# Replacements in a minibinder against a GNAT family acetyltransferase

An arginine stood out at this site, reaching from a helix toward the edge of a strand near the target's N-terminus. The target was an acetyltransferase (GNAT) family protein from Oscillospiraceae, and the binder was a 66-residue minibinder. Structures and outcomes were computed, not measured, with each effect resting on how a structure prediction scored the interface.

Target sequence: MNGLILKTEHLLLCLPGGQQRAALQRLPHFPGWLSDEGQPEGYGCLAALYENEPAGAMGLFSCTLGGRRLCGLYYGLLPAFWGRGLAAEGAARCLSYAFEALRSPFVVAPVPASDLPARRVAERLGMKIEGEQGGKLVYCLHAPGDTGTI

Starting design: SEYVIDYQGSNPEDERVLEIIERELRAAGLLDRDLPEYVAVRFKDGSRVTVDGDAIEDFVRRYGRQ

Here is the predicted structure of the unmutated complex.
């Protein structure tokens, strides 16, 4: 996969233009772009654009926890865009993509216990703490049950 | 659900893929119907871009035929 475009109420998630890449790559713990090599299909971040302005970066990444490779969730915003619900909005779209298109059984978000804003976002998404590793809480959201209904 | 377009041109590697999708769906008579959850474009060089139907609908509303 060489590109992904997702839409939310206020955001367009897509690969950034050159100038936007530099600014967004400096977000804390940025895990890389969807176009970067060495990532599983559909993994990597997209720029989150608010009214054509770069607001942050969001997406999936290969997360290693306890020696296992899991589907991780990243949601970072530039400070000017904090406090508007945009992280939860964009991250929710990334979760639905993971479940619908990638058919991931669950998604994790490793969040430092001291990062209260990031924790609030994970909780707003319906994610629950299922573990702790390396000073981080491991939030998890499981896909809606399997297709066991007729 | 996903609809796949086999496109004989190059991957623009940016949002201009929406222009390609609009044009191809319009030519196929599919823009006046509910779009699937995702539309994918396979380019001649083997690259692939996936776009959600809401992004296509938003693009058509803002920049398509008025």
């Amino acid at each position: 996969m060489n590109g992904l475009i997702l839409k939310t109420e206020h955001l367009l998630l897509c690969l950034p233009g050159g100038q936007q890449r530099a600014a967004l790559q400096r977000l804390p713990h940025f895990p890389g772009w969807l176009s970067d090599e060495g990532q599983p299909e559909g993994y990597g971040c997209l720029a989150a654009l608010y009214e054509n302005e770069p607001a942050g970066a969001m997406g999936l990444f290969s997360c290693t926890l306890g020696g296992r490779r899991l589907c991780g969730l990243y949601y970072g915003l530039l400070p000017a865009f904090w406090g508007r619900g945009l992280a939860a909005e964009g991250a929710a779209r990334c979760l639905s993509y993971a479940f619908e298109a990638l058919r991931s059984p669950f998604v994790v978000a490793p969040v430092p216990a001291s990062d209260l804003p990031a924790r609030r976002v994970a909780e707003r998404l319906g994610m629950k703490i299922e573990g702790e590793q390396g000073g981080k809480l491991v939030y998890c959201l499981h896909a809606p049950g399997d297709t066991g209904t007729i | 659900s996903e609809y796949v377009i086999d496109y004989q041109g190059s991957n623009p590697e940016d949002e201009r893929v929406l222009e390609i999708i609009e044009r191809e769906l319009r030519a196929a008579g599919l823009l006046d119907r509910d779009l699937p959850e995702y539309v994918a474009v396979r380019f001649k060089d083997g690259s692939r871009v996936t776009v959600d139907g809401d992004a296509i609908e938003d693009f058509v509303r803002r920049y398509g035929r008025q």

At the start, the binder's third strand paired with the target backbone from Asn2 to Ile5. The arginine, target Arg93, met binder Tyr38 and Asp52. Each design made one replacement in the reference, meaning the best binder so far, beginning with the starting design.

## 1. Asp6 to Glu

Binder Asp6, on the first strand, had no steady contact with the target. With Glu there, the design was about level with the reference by the score. The longer acid found no partner either, which probably explains why the extra methylene mattered so little. Asp6 stayed.

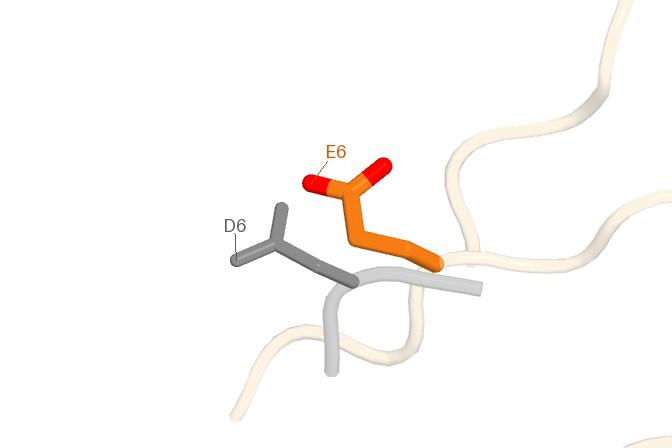
Binder Asp6 to Glu, with the old side chain gray and the new one orange; target residues, blue in close-ups, are too distant to appear here. Only one of the repeated predictions is pictured each time, with dashes for its possible hydrogen bonds; the description keeps to bonds found in a majority of the models.

## 2. Val51 to Tyr

Binder Val51, on the pairing strand, rested against target Ile5. Replacing it with Tyr gave a far poorer predicted binder, which could not be placed on the target with confidence. A large ring may not have fitted where two compact aliphatic side chains had met, and Val51 was kept.

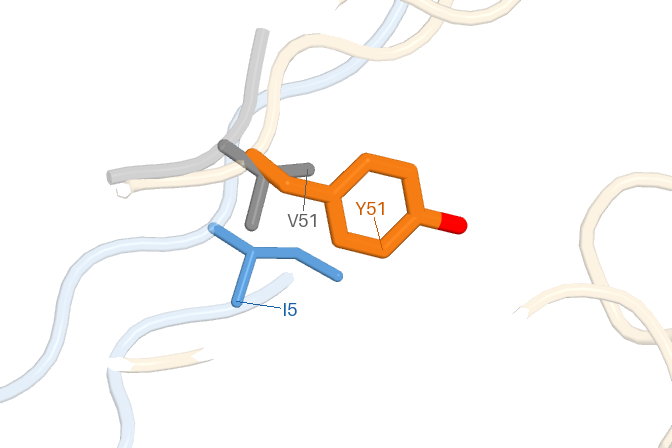
Binder Val51 to Tyr, beside target Ile5.

## 3. Ala55 to Asp

Binder Ala55, in the second helix, only grazed target Ile5, Lys7 and Leu12. Its replacement by Asp was computed to be strongly unfavorable and was dropped. No reliable binding geometry emerged. Despite the nearby lysine, a carboxylate probably paid too much to shed water beside the isoleucine and leucine.

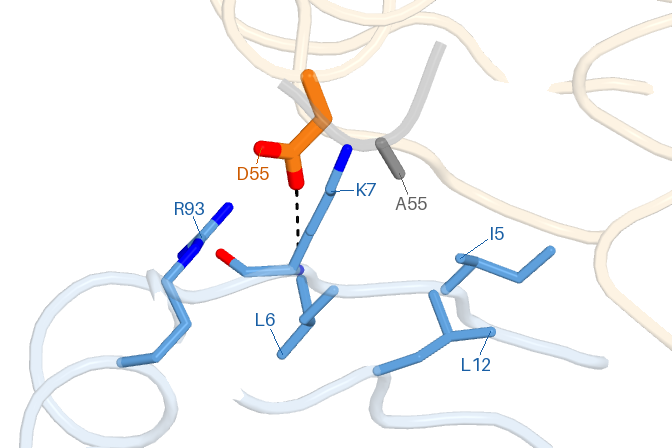
Binder Ala55 to Asp, with target Ile5, Leu6, Lys7, Leu12 and Arg93.

## 4. Ser47 to Asp

Binder Ser47, early in the third strand, lay against target Asn2. Asp in its place made no appreciable difference to the score, so the reference stood. The acid touched the same asparagine and gained nothing else, suggesting that a short polar side chain was sufficient there.

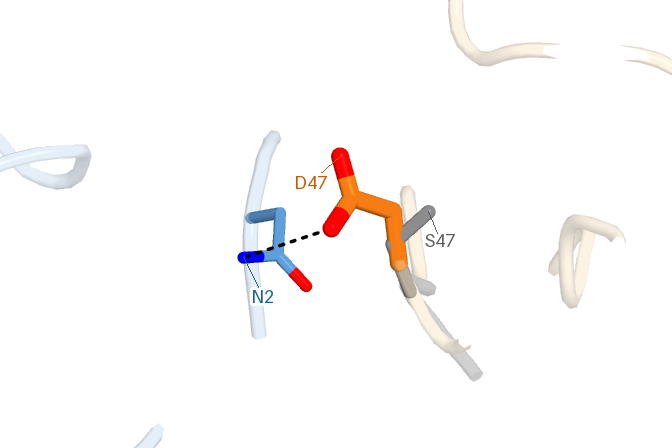
Binder Ser47 to Asp, next to target Asn2.

## 5. Asp52 to Val

Binder Asp52, on the third strand, formed a salt bridge with target Arg93, packed against Leu6 and Arg93, and hydrogen bonded to the backbone of Lys7. Its own backbone paired with target Ile5. The Val design was inferior by the score and was set aside.

Val kept the backbone pairing and the Leu6 contact but lost the links to Lys7 and Arg93. The likely cost was giving up those polar interactions with no other binder residue taking them over.

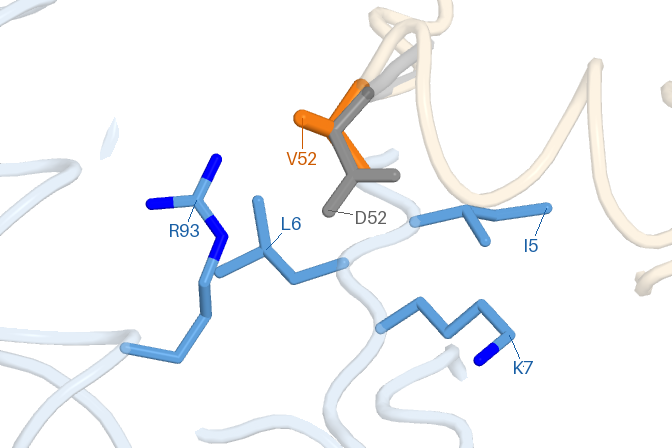
Binder Asp52 to Val, among target Ile5, Leu6, Lys7 and Arg93.

## 6. Arg48 to Asn

Binder Arg48, also on the third strand, used its backbone to hydrogen bond with target Asn2 and Gly3. Replacement with Asn was computed to be roughly neutral and was not adopted. Those bonds all persisted, presumably because main-chain pairing did not require the arginine's length or charge.

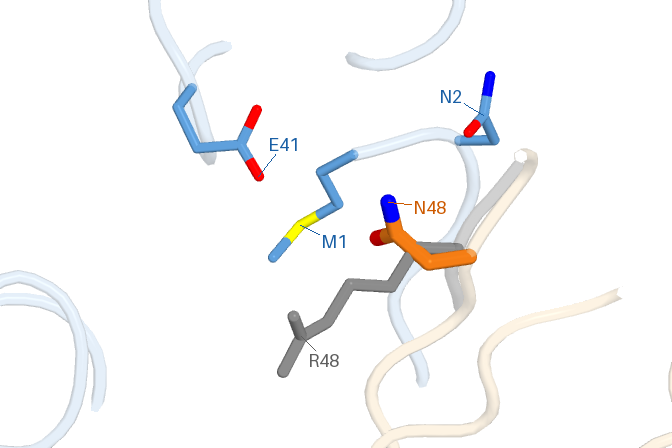
Binder Arg48 to Asn, with target Met1, Asn2 and Glu41.

## 7. Val49 to Leu

In the middle of the pairing strand, binder Val49 sat against target Gly3. Leu made the design a poorer predicted binder, so Val stayed.

Leu reached target Leu4 as well as Gly3, and binder Tyr38 gained packing against target Glu100. These added contacts did not explain the decline. One possibility is that β-branched valine supported the strand conformation better.

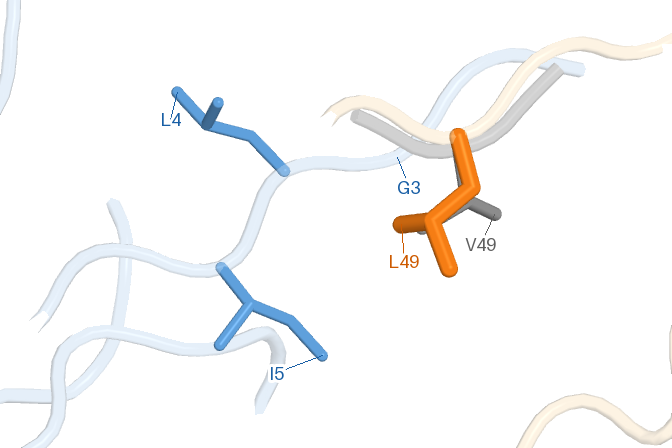
Binder Val49 to Leu, opposite target Gly3, Leu4 and Ile5.

## 8. Asp14 to Ser

Binder Asp14 lay in a loop and made no lasting contact with the target. The Ser design was superior by the score and became the reference.

Ser14 packed against target Ile5 and Cys14 and hydrogen bonded to the backbone of target Leu15, while binder Val17 also came to rest on Ile5. A small, uncharged side chain probably let the loop approach a largely nonpolar patch where a carboxylate was unwelcome.

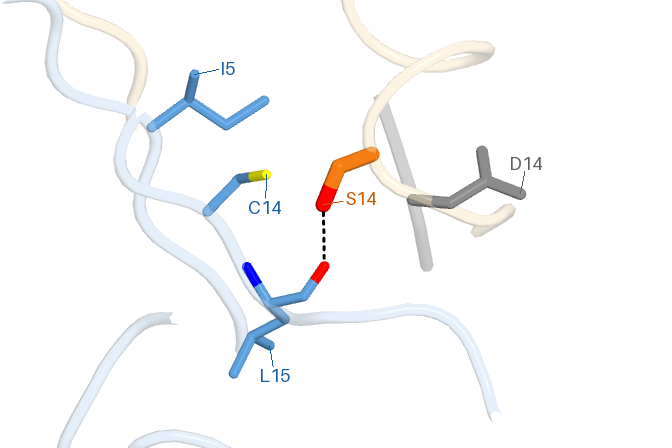
Binder Asp14 to Ser, with target Ile5, Cys14 and Leu15.

## 9. Asp52 to Glu

In the Ser14 reference, binder Asp52 still bonded to the backbones of target Ile5 and Lys7, touched Leu6 and formed a salt bridge with Arg93. Lengthening it to Glu was computed to be highly unfavorable, and the reference was unchanged.

Glu made the same set of contacts, so these offered no explanation. The longer chain may have been crowded or strained in reaching the same partners.

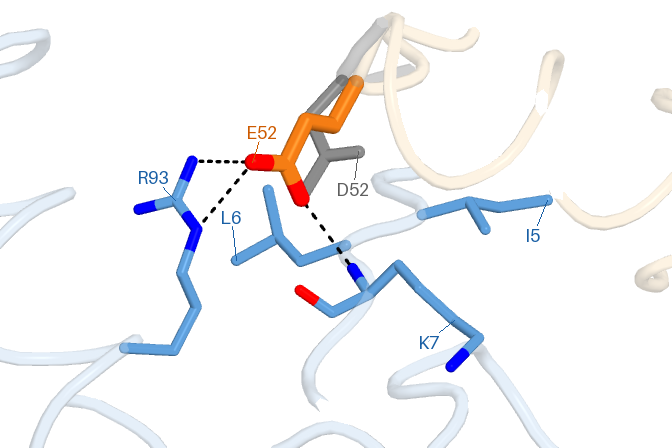
Binder Asp52 to Glu, among target Ile5, Leu6, Lys7 and Arg93.

## 10. Ser47 to Lys

Binder Ser47, whose contact was still target Asn2, was replaced with Lys. The result was a poorer predicted binder and was not carried forward. Lys also lay against Asn2, leaving the cause unclear. Since Asp had been tolerated, the length or positive charge of Lys may have been responsible.

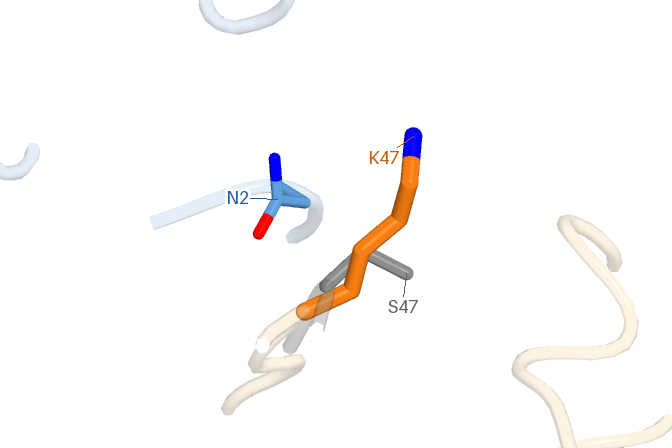
Binder Ser47 to Lys, next to target Asn2.

## 11. Asp52 to Gly

Replacing binder Asp52 with Gly removed the side chain that engaged target Leu6, the Lys7 backbone and Arg93. This design was a better predicted binder and became the reference, now carrying both Ser14 and Gly52.

Gly kept only the backbone pairing with target Ile5. However, binder Asp54 took over the hydrogen bond to Lys7 and the salt bridge with Arg93, and binder Tyr38 gained packing against target Glu100. Binder Ser14 lost its contact with target Cys14, as did binder Val17 with Ile5. The space and flexibility of glycine plausibly allowed Asp54 to serve the same partners from a better position, a transfer not seen with Val.

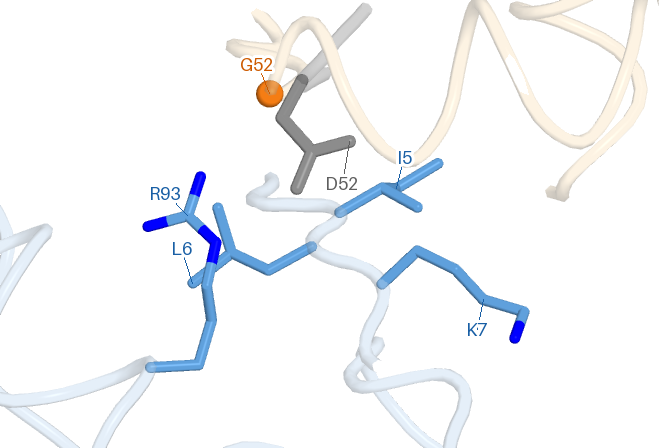
Binder Asp52 to Gly, among target Ile5, Leu6, Lys7 and Arg93.

## 12. Tyr38 to Lys

Binder Tyr38, on the second strand, lay across target Arg93, Tyr97, Glu100 and Ala101, with hydrogen bonds to Arg93 and Glu100. The Lys design was far inferior by the score and was discarded. It had no dependable placement on the target. Although Lys could in principle pair with Glu100, it probably could not cover the helix as a ring did, and Arg93 may have repelled it.

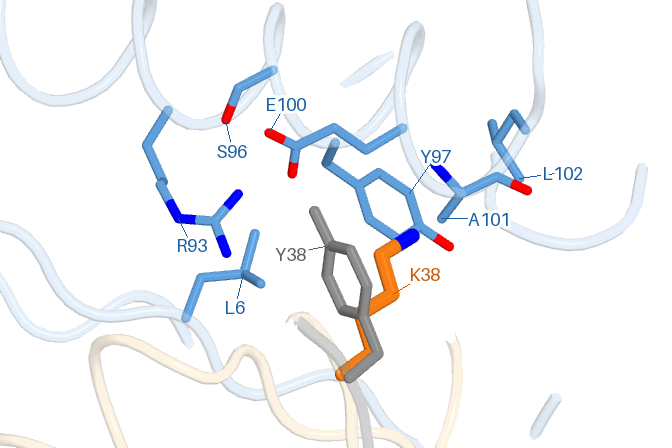
Binder Tyr38 to Lys, laid onto the earlier design's pose, with target residues including Arg93, Tyr97, Glu100 and Ala101.

## 13. Asp54 to Leu

Binder Asp54, in the second helix, now packed against target Lys7 and Arg93, bonding to the backbone of the first and forming a salt bridge with the second. Leu at this position was computed to be very unfavorable, so Asp54 remained.

Leu merely brushed Lys7. Binder Ala55 lost its packing on target Ile5, binder Arg48 lost its backbone pairing with target Asn2, and binder Ser47 shifted from Asn2 to Met1. The acid appeared to be an anchor whose removal disturbed even the far end of the strand.

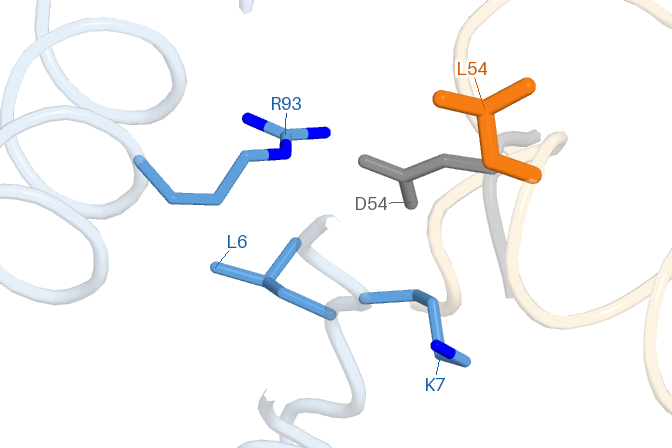
Binder Asp54 to Leu, with target Leu6, Lys7 and Arg93.

## 14. Glu37 to Asp

Binder Glu37 sat in a loop, near the like charge of target Glu100. Shortening it to Asp gave a comparable predicted binder, and Glu37 was retained. Asp had no steady target contact, so any relief of repulsion was apparently small or offset by something else.

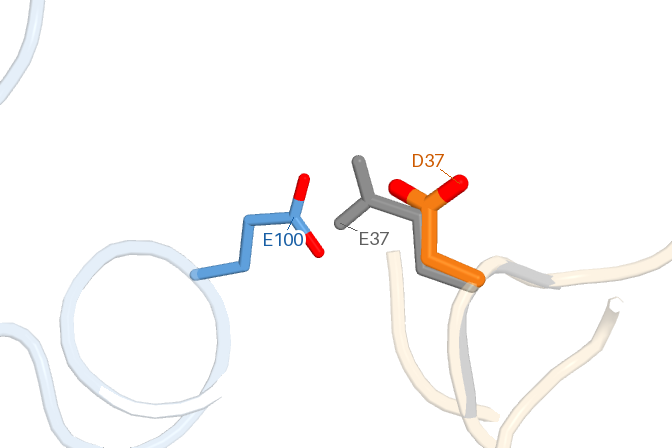
Binder Glu37 to Asp, near target Glu100.

## 15. Glu37 to Asn

Replacing binder Glu37 with Asn removed the negative charge near target Glu100 altogether. By the score, this design was greatly inferior, and it was not kept.

Asn made no stable contact, and binder Ala55 lost its packing on target Ile5. The local contacts did not account for so large an effect. Because the similarly sized Asp was tolerated, the charge may have helped, perhaps by maintaining the binder's own loop beside Tyr38.

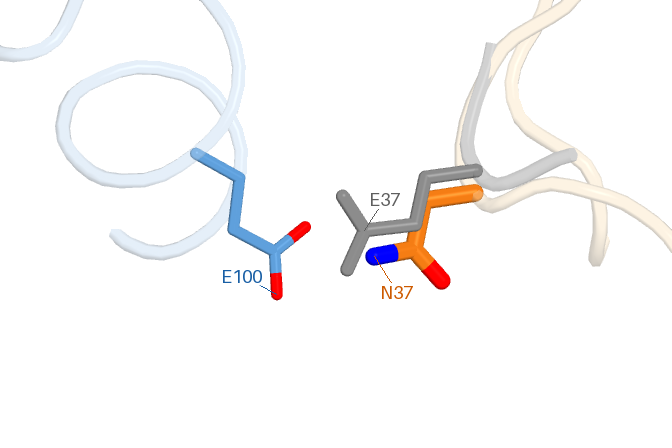
Binder Glu37 to Asn, near target Glu100.

## 16. Ala55 to Phe

In the current reference, binder Ala55 nestled against target Ile5 and Leu6. Phe produced a much poorer predicted binder, leaving Ala in place.

The ring contacted target Ile5, Lys7 and Leu12. Elsewhere, binder Asn11 and Ser47 gained contacts with target Met1, and binder Arg48 formed a salt bridge with target Glu41, but target Asn2 lost its packing with Ser47 and its backbone pairing with Arg48. The bulk probably pushed the binder into a less suitable position, for which the new contacts did not compensate.

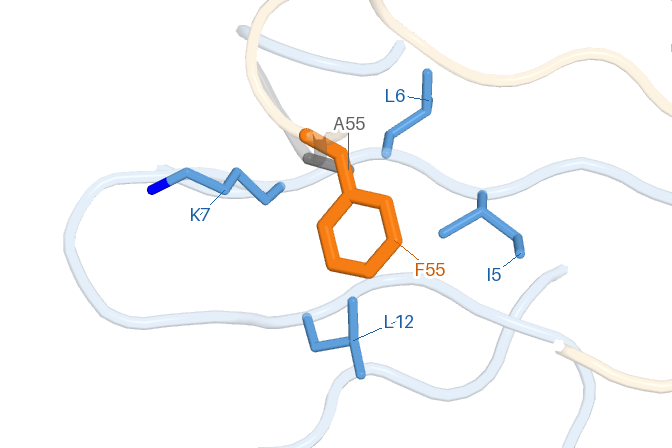
Binder Ala55 to Phe, with target Ile5, Leu6, Lys7 and Leu12.

## 17. Val51 to Phe

Binder Val51, still against target Ile5, was replaced with Phe. The replacement was computed to be unfavorable and was dropped. Phe maintained the Ile5 contact and added none. Together with the Tyr design, made on an earlier reference, this suggested that a compact β-branched residue suited the position better than a ring.

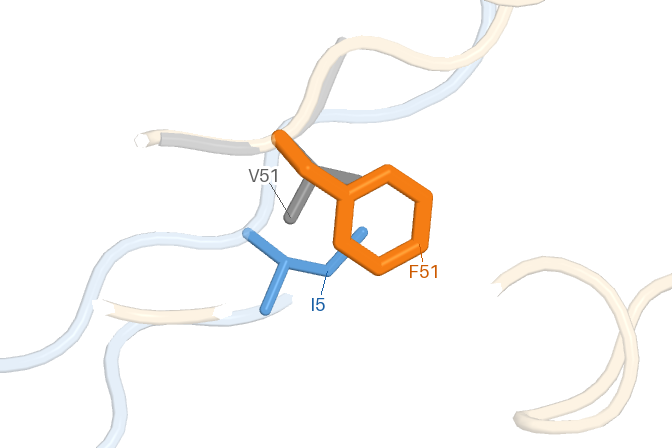
Binder Val51 to Phe, beside target Ile5.

## 18. Tyr38 to Phe

Binder Tyr38 covered the target helix and hydrogen bonded to Arg93 and Glu100; replacing it with Phe removed only its hydroxyl. The design was a far poorer predicted binder, and Tyr stayed.

The ring still lay on target Arg93, Tyr97, Glu100 and Ala101, and binder Thr50 gained a contact with target Met1, but the hydrogen bonds were gone. With the packing preserved, the hydroxyl's bonds were the most likely source of the difference.

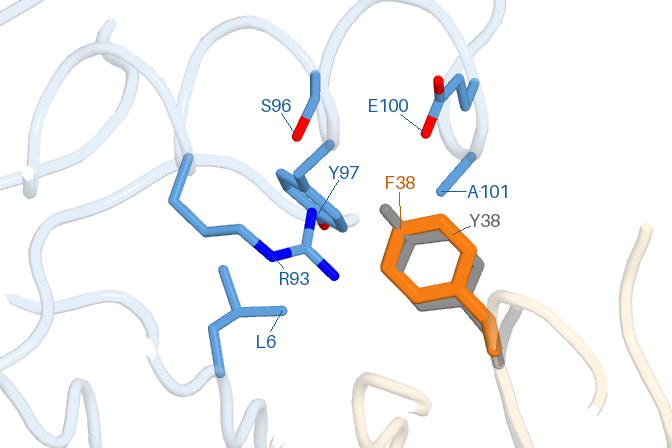
Binder Tyr38 to Phe, with target Leu6, Arg93, Ser96, Tyr97, Glu100 and Ala101.

## 19. Tyr38 to Asp

Binder Tyr38, with the same packing and hydrogen bonds on the target helix, was replaced with Asp. This was computed to be strongly unfavorable, and the reference held. The prediction did not settle on a trustworthy complex. An acid might have attracted target Arg93, but it lacked the ring's surface and probably faced repulsion from target Glu100.

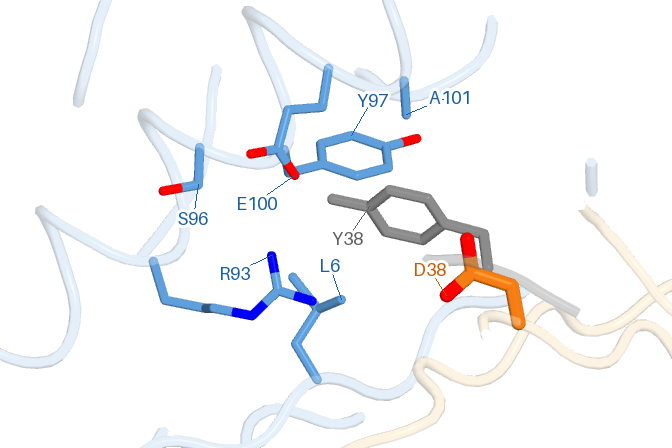
Binder Tyr38 to Asp, with target Leu6, Arg93, Ser96, Tyr97, Glu100 and Ala101.

## The resulting design and the target's preferences

The best design overall was design 11, which combined Asp14 to Ser with Asp52 to Gly. It was a far better predicted binder than the starting design, and its interface was modelled with confidence.

Final sequence: SEYVIDYQGSNPESERVLEIIERELRAAGLLDRDLPEYVAVRFKDGSRVTVGGDAIEDFVRRYGRQ

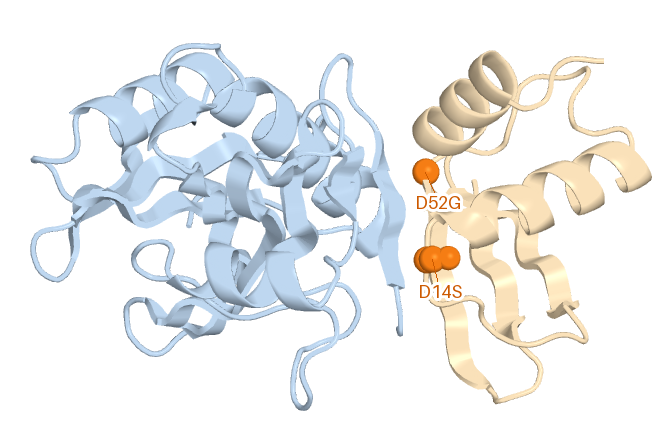
The whole final complex, with the target pale blue, the binder pale orange and the side chains that differ from the start as orange spheres.

The predictions favored a binder strand, from Arg48 to Gly52, paired with the target backbone from Asn2 to Ile5. Valine was preferred to the larger residues tried at binder positions 49 and 51. Position 48 accepted Asn, and position 47 accepted Ser or Asp but fared worse with Lys.

Around target Arg93, they favored binder Tyr38, with both its ring and its hydroxyl, and an aspartate linking Arg93 to the backbone of target Lys7. The best arrangement placed that acid at binder position 54 with Gly at 52, where Val and Glu were unfavorable. They also favored a small Ala55, an acid at position 37 despite nearby target Glu100, and Ser over Asp at position 14, although Ser14 was not among the steady contacts of the final complex.

The predictions argued against bulk at binder positions 51 and 55, an acid at 55, removing the charge at 37 or 54, and every replacement tried for Tyr38. Extra contacts alone did not improve predicted binding, which appeared to depend more on an uncrowded strand pairing and intact polar bonds around target Arg93.